The surface this binder covers is mostly helical: an exposed helix of the target, part of the helix beside it, and a short stretch of strand and loop at one end. The target is a RelE/ParE family toxin from a type II toxin-antitoxin system of Microbacterium.

Target sequence: MTKKWVRTRTTAETELQSAIAYYLDEGAADAALGLVDEFEAALDAIGSHPTIGSPRLEIELGIPGVRVFALRTYPYVIIYFDTPEFVDVRHVLHSSRDIPNRLAD

The starting design is a 77-residue minibinder that meets this surface with its second and third helices.

Starting sequence: MSAEEIKARLDAKFAAIEEALASGDLDDDEKDNLAEELFSVLKEIAKGVFASGLLDDAEQERYLSRYRAILEKLEAQ

This is the structural model for those sequences.
């Protein structure tokens, strides 16, 4: 199995960590740990299959290589770029957020 | 692991991250590495502080508050 290196940018890391800390603050430690597990599994899947995420934003916004992977259990999406050398994870956003507007920033 | 061992380990990790942030002038690779270290700390807080039941509510809040302060500083870099 050929896995691509997956790089998580500081912005994506802090966005994920804020979500996890939110669950902890709400007293939902099991949910927080589940989010950790599902996110790590998602990165593993993306590294193994970099085209697994939806190319919709590439089509809609004309941004080459951008893909969106929605977590199954949690209302979060991973926004990443499939580059020739590695996967570049740029954001971890709540599904209710205006994703095109966040990418324009 | 005992509550005292969990606290000692977390306190040491926090101090190291806080020192690195206090130096300022982190490049992108250093920020990425520090964010990864901070993720490791968050996982240990979730398992050792919250899920373990070994620390009381006040200590849980203290660790999460310290974590959030570091996260905010990293975001500002």
């Amino acid at each position: 199995m050929t896995k691509k290196w997956v790089r998580t940018r500081t912005t994506a890391e802090t966005e994920l960590q804020s979500a996890i800390a939110y669950y902890l603050d709400e007293g939902a430690a099991d949910a927080a740990l589940g989010l950790v597990d599902e996110f790590e599994a998602a990165l593993d899947a993306i590294g193994s299959h970099p085209t697994i995420g939806s190319p919709r934003l590439e089509i809609e916004l004309g941004i080459p290589g951008v893909r969106v992977f929605a977590l199954r259990t949690y209302p979060y999406v991973i926004i990443y770029f499939d580059t020739p050398e590695f996967v570049d994870v740029r954001h971890v956003l709540h599904s209710s957020r205006d994703i095109p507007n966040r990418l324009a920033d | 692991m005992s509550a005292e061992e969990i606290k000692a380990r977390l306190d040491a990790k926090f101090a190291a991250i806080e020192e690195a942030l206090a130096s300022g002038d982190l490049d992108d690779d250093e920020k990425d590495n520090l964010a990864e270290e901070l993720f490791s700390v968050l996982k240990e807080i979730a398992k050792g502080v919250f899920a373990s039941g070994l620390l009381d509510d006040a200590e849980q809040e203290r660790y999460l508050s310290r974590y959030r302060a570091i996260l905010e500083k990293l975001e500002a870099q």

Structures and outcomes alike are computed, with each substitution's effect inferred from a predicted interface rather than measured. Every trial modifies the best design so far, called the reference, and is compared with it. Substitutions are always in the binder.

Trial 1, p.Phe50Tyr+p.Tyr67Thr, makes the modelled interaction much weaker. In the reference, Phe50 on helix 2 rests against target Leu24, while Tyr67 on helix 3 lies along target Gln17 and hydrogen-bonds to it. Threonine is probably too short to do the same. The variant cannot be placed reliably, however, and this trial alone cannot separate the two substitutions. Neither is kept.

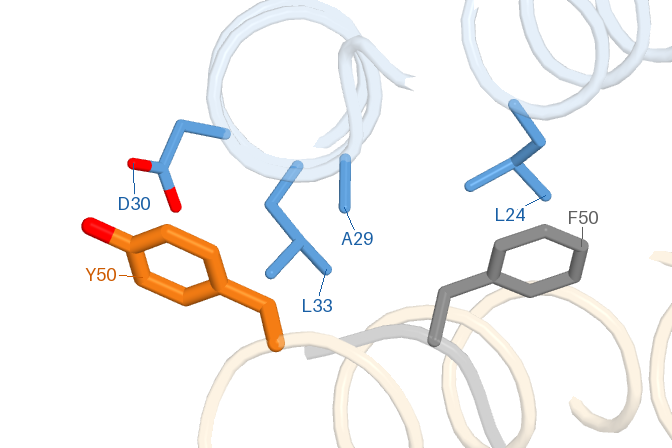
Here p.Phe50Tyr is laid onto the reference pose near Leu24, Ala29, Asp30 and Leu33, with the old side chain gray, the new one orange and target residues blue. The close-ups each come from a single predicted structure, whose polar contacts are dashed; the discussion ignores those that don't recur across predictions.

Trial 2, p.Glu36His, is predicted to boost binding. Glu36 on helix 2 has no consistent partner, whereas histidine just grazes target Glu13. So light a contact explains little, though removing a negative charge near a target glutamate may help. His36 enters the reference.

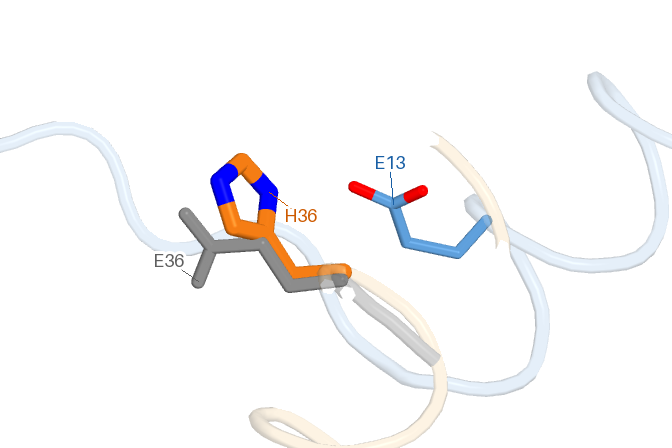
The substitution p.Glu36His is shown beside target Glu13.

With p.Phe50Tyr alone in trial 3, the modelled interaction gets stronger, and Tyr50 is carried forward. Both rings lie against target Leu24, so the contacts do not reveal what the hydroxyl adds. The result does point to p.Tyr67Thr as the likely problem in trial 1, although the reference has since acquired His36.

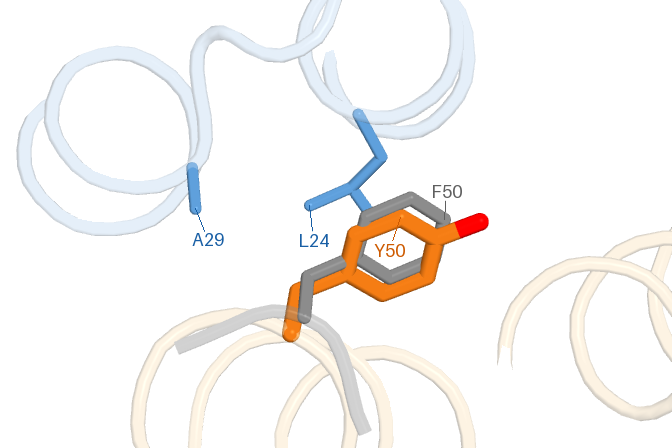
Target Leu24 and Ala29 are drawn around p.Phe50Tyr.

In trial 4, p.Leu64Val is predicted to diminish binding sharply. Leu64 reaches from helix 3 to target Leu24 and Asp25; with valine, no trustworthy binding arrangement emerges. Valine is hydrophobic too, but shorter and branched closer to the backbone, so it may fail to span the gap. Leucine stays.

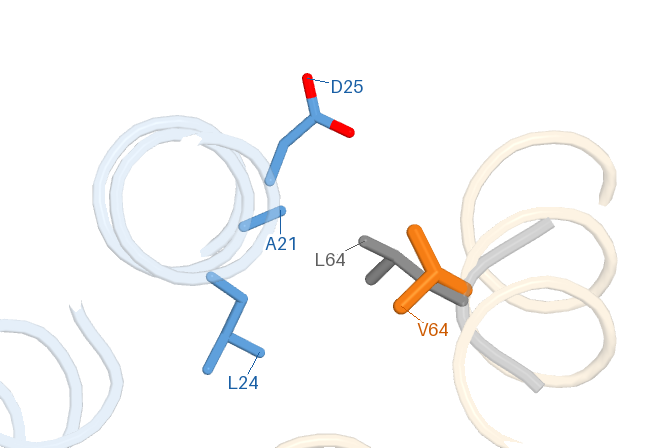
The p.Leu64Val variant is overlaid on the reference pose near target Ala21, Leu24 and Asp25.

Trial 5 introduces p.Lys43Thr, and the modelled interaction becomes far weaker. Lys43 on helix 2 touches target Val36 and forms a salt bridge with target Glu40. Threonine keeps the Val36 contact but has no charge for the bridge. Elsewhere, binder Ala35 leaves target Thr10, Ala46 and Tyr50 leave target Leu24, and Tyr50 meets target Leu33 instead. The lysine, which is retained, may help hold the whole helix in register.

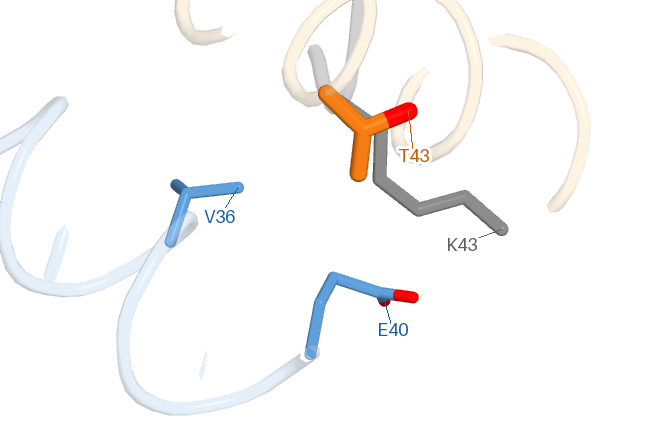
Target Val36 and Glu40 accompany p.Lys43Thr, with the old binder laid onto the new pose.

For p.Tyr50Trp, trial 6, the prediction is greatly diminished binding. Tryptophan preserves the contact with target Leu24 and adds target Ala29, while binder Leu38 picks up target Gln17. These additions do not account for the decline. Perhaps the site accommodates a single ring better than a fused pair, and in any case more contact need not mean a better design. Tyr50 remains.

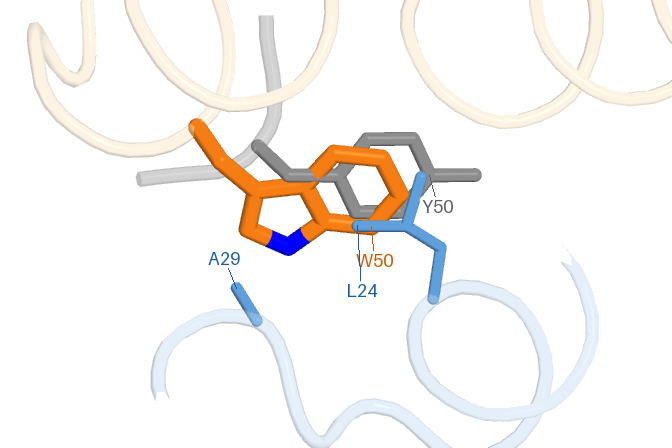
This view shows p.Tyr50Trp with target Leu24 and Ala29.

Trial 7 combines p.Lys31Pro+p.Glu75Gln and leaves the modelled interaction much weaker. Lys31 on helix 2 has a backbone hydrogen bond with target Thr10 that disappears with proline. Glu75 on helix 3 lies against target Thr14, whereas glutamine only brushes target Ser18. The binder settles differently, gaining contacts around target Val36, Phe39 and Glu40 but losing the hydrogen bonds between its Asp32 and target Thr10. Proline lacks a backbone NH and can distort a helix, making it a plausible but unproven cause. Both substitutions are dropped.

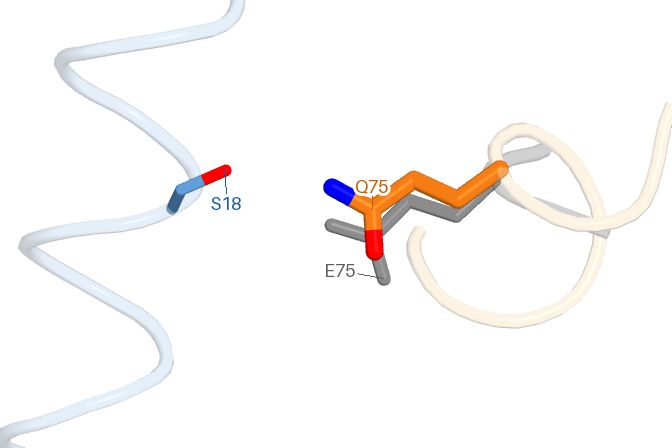
The old binder is laid onto the new pose to show p.Glu75Gln near target Ser18.

Trial 8, p.Asp29Ser+p.Arg68Glu, is also predicted to diminish binding substantially. Asp29 on helix 2 makes a faint contact with target Arg7, which serine lacks. Arg68 on helix 3 hydrogen-bonds to the backbone of target Ala21 and pairs with target Asp25; glutamate merely skims Ala21. Binder Asp32 also loses its backbone hydrogen bond to target Thr10. Placing an acid near Asp25 is likely unfavorable, but either substitution could contribute, and the reference stands.

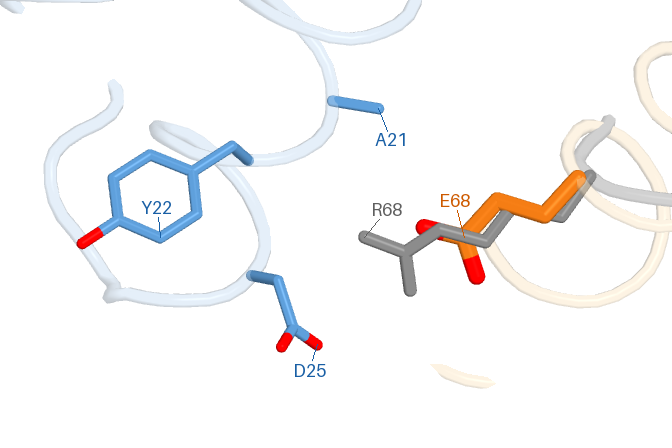
Target Ala21, Tyr22 and Asp25 surround p.Arg68Glu.

The substitution in trial 9 is p.Leu74Gln, and the modelled interaction weakens markedly. Leu74, near the end of helix 3, leans on target Thr10, while the polar glutamine finds no lasting partner. The binder repositions, with Ala35 and some Asp32 hydrogen bonding detaching from Thr10 as contacts form with target Leu33, Phe39 and Glu40. Leucine may help seat this end of the interface, and it is kept.

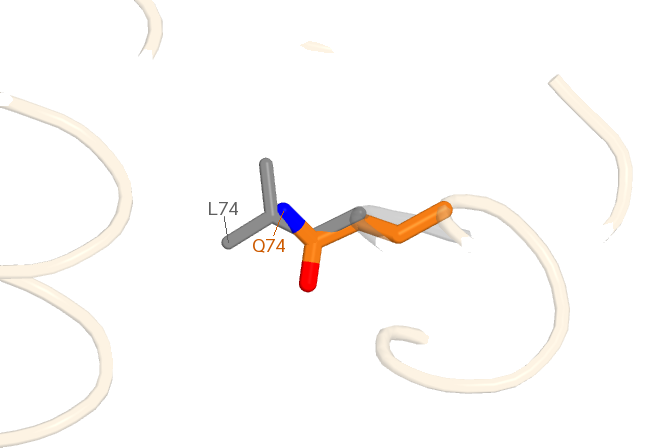
The old binder is laid onto the new pose for p.Leu74Gln, with no target residue close enough to draw.

In trial 10, p.Ala35Gln+p.Leu74Ala brings a large predicted drop in binding. Ala35 on helix 2 nestles against target Thr10 and Glu13. Glutamine loses that fit and retains only the backbone hydrogen bond with target Gln17, while Ala74 no longer reaches Thr10. Again the binder moves and its Asp32 lets go of Thr10. The resemblance to trial 9 suggests that losing Leu74 matters, without clearing Gln35. Neither is adopted.

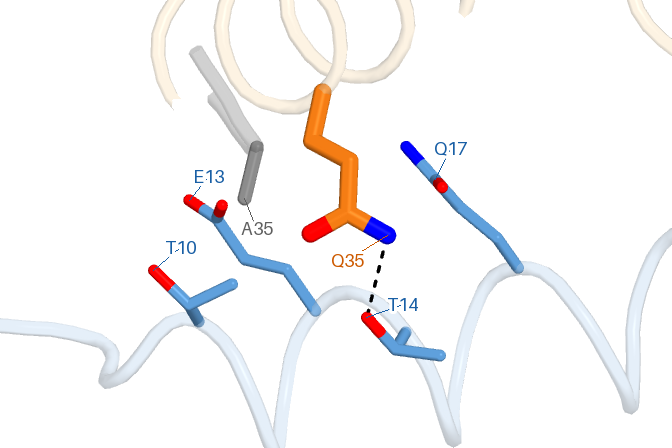
Shown with p.Ala35Gln are target Thr10, Glu13, Thr14 and Gln17.

Trial 11 is p.Leu64Ala, with a far weaker modelled interaction. A lone methyl group replaces the leucine that touches target Leu24 and Asp25, and the placement of the binder becomes uncertain. Alanine suits helices well, so insufficient reach is a better shared explanation for this result and the valine one than branching. The reference is unchanged.

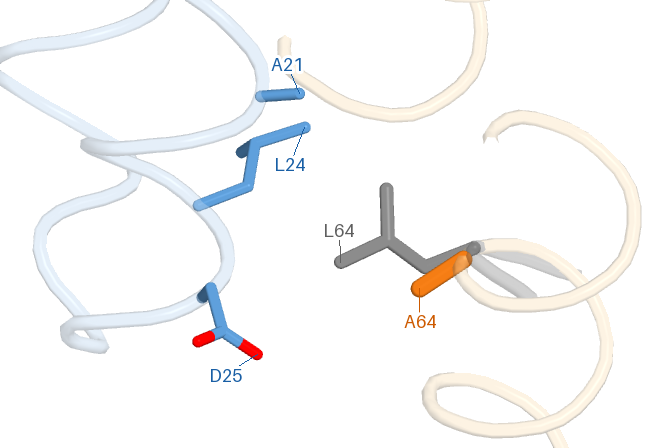
The p.Leu64Ala variant sits on the reference pose beside target Ala21, Leu24 and Asp25.

Trial 12, p.Ala51Met, is predicted to diminish binding considerably. Ala51 lies just within reach of target Ala29 and Leu33, yet the longer methionine holds on to neither. Binder Tyr50 trades target Leu24 for Ala29 and Asp30, binder Leu42 meets Leu24, and Leu64 loses target Asp25. Extra bulk seems to disturb the neighboring packing, so alanine stays.

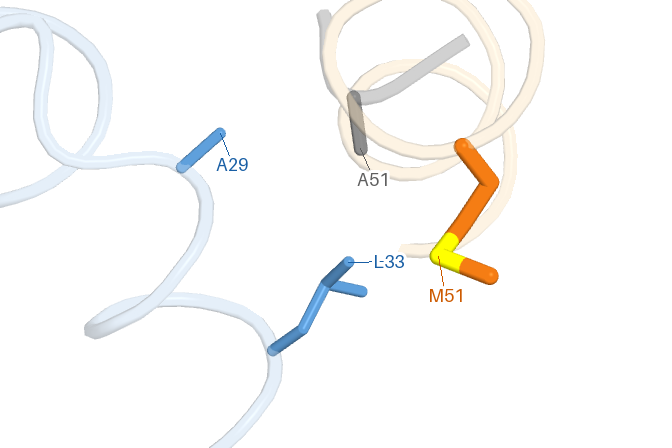
Target Ala29 and Leu33 are shown next to p.Ala51Met.

With p.Phe39Trp+p.Leu42Arg in trial 13, the modelled interaction gets much weaker. These helix 2 positions occupy the middle of the interface, where binder Phe39 contacts target Leu16, Gln17, Ile20 and Val36, and Leu42 contacts Gln17 and Ile20. The variant has no dependable position on the target. A larger ring could crowd this mostly nonpolar patch, and a buried charge could be costly, but the effects cannot be separated. Both are discarded.

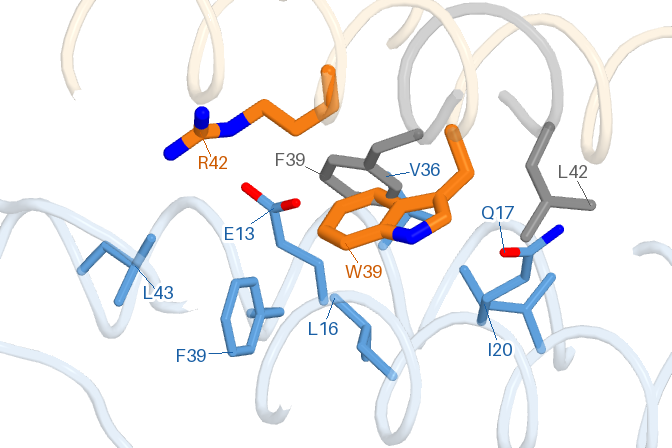
The pair p.Phe39Trp+p.Leu42Arg appears with target residues including Leu16, Gln17, Ile20 and Val36.

Trial 14, p.Asp32Glu+p.Phe39Tyr, is predicted to boost binding. Like aspartate, Glu32 on helix 2 forms a salt bridge with target Arg7, touches target Arg9 and makes a backbone hydrogen bond with target Thr10. It gives up the other Thr10 hydrogen bonds but now also lies along Arg7. Tyr39 stays against target Leu16, Gln17 and Ile20, exchanging the Val36 contact for a hydrogen bond to target Glu40. Binder Ala35 loses touch with Thr10. The longer acid, the new hydroxyl or both may be responsible, and the pair joins the reference.

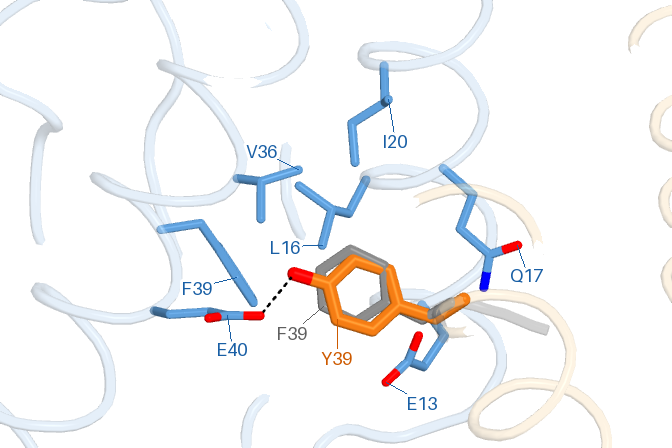
Target Leu16, Gln17, Ile20, Val36 and Glu40 are among the residues around p.Phe39Tyr.

In trial 15, p.Leu64Thr makes the modelled interaction far weaker. Threonine sustains neither of the leucine's contacts, with target Leu24 or Asp25. Valine, alanine and threonine differ in shape and polarity, but all are shorter than leucine, supporting the inference that this position needs reach. Leu64 is retained.

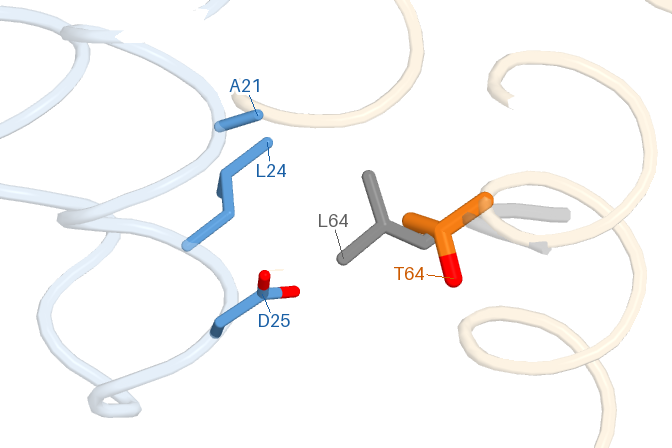
The substitution p.Leu64Thr is drawn with target Ala21, Leu24 and Asp25.

Trial 16, p.Ala35Trp+p.Ala51Gln, is predicted to diminish binding greatly. Trp35 keeps the backbone hydrogen bond with target Gln17 but lies against target Thr10 and Thr14 instead of Glu13. Gln51 loses the light contacts with target Ala29 and Leu33. Binder Tyr39 and Val49 gain contacts, but Glu32 loses its packing with target Arg7 and its hydrogen bond to Thr10, and His36 parts from target Thr8. Either enlargement might unsettle helix 2, and neither is kept.

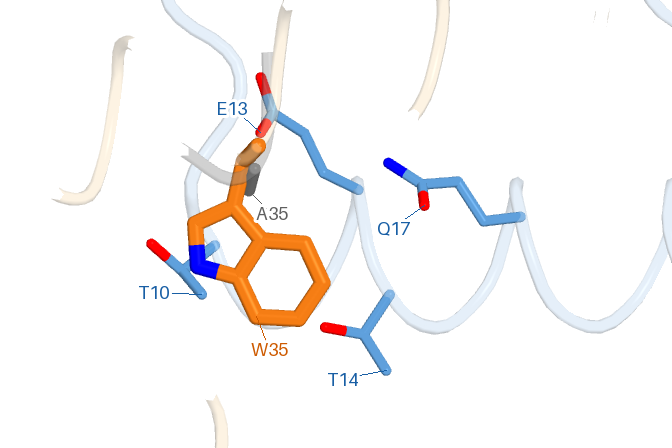
Target Thr10, Glu13, Thr14 and Gln17 are drawn around p.Ala35Trp.

The best design overall comes from trial 14 and carries p.Asp32Glu+p.Glu36His+p.Phe39Tyr+p.Phe50Tyr. Its interface is predicted with confidence, and its modelled interaction is much stronger than that of the starting design.

Final sequence: MSAEEIKARLDAKFAAIEEALASGDLDDDEKENLAHELYSVLKEIAKGVYASGLLDDAEQERYLSRYRAILEKLEAQ

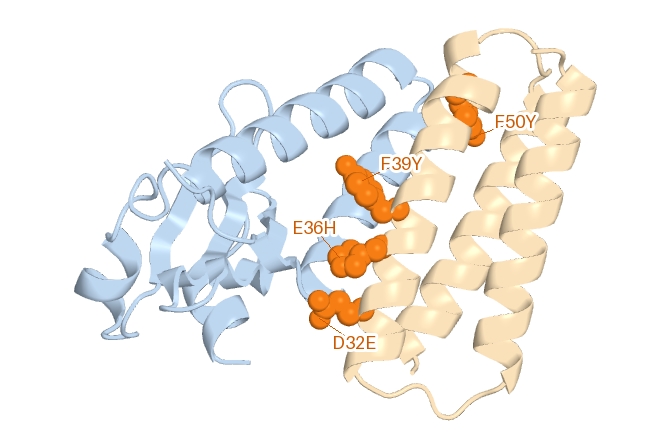
The final complex shows the target in pale blue and the binder in pale orange, with side chains that differ from the start as orange spheres.

The predictions favor a binder that covers the target's nonpolar strip, from Leu16 and Ile20 to Leu24 and Leu33, with well-fitted side chains. In the binder, that means Tyr39 and Leu42 in the middle, and Ala46, Tyr50 and the full length of Leu64 around target Leu24. Along helix 3, Tyr67 supplies a ring and a hydrogen bond to target Gln17, and Leu74 appears to steady the far end.

Around that strip, the models favor complementary polar groups: acids at binder positions 29 and 32 for target Arg7, His36 lying against target Thr8 and hydrogen-bonding to Glu13 in the final model, Lys43 and the Tyr39 hydroxyl for target Glu40, and Arg68 for target Asp25. They disfavor shortening Leu64 or Lys43, making position 74 polar, enlarging Ala51 and placing tryptophan at 50. On the less direct evidence of paired substitutions, they also argue against bulk at 35, proline at 31, tryptophan at 39, arginine at 42, threonine at 67 and an acid at 68.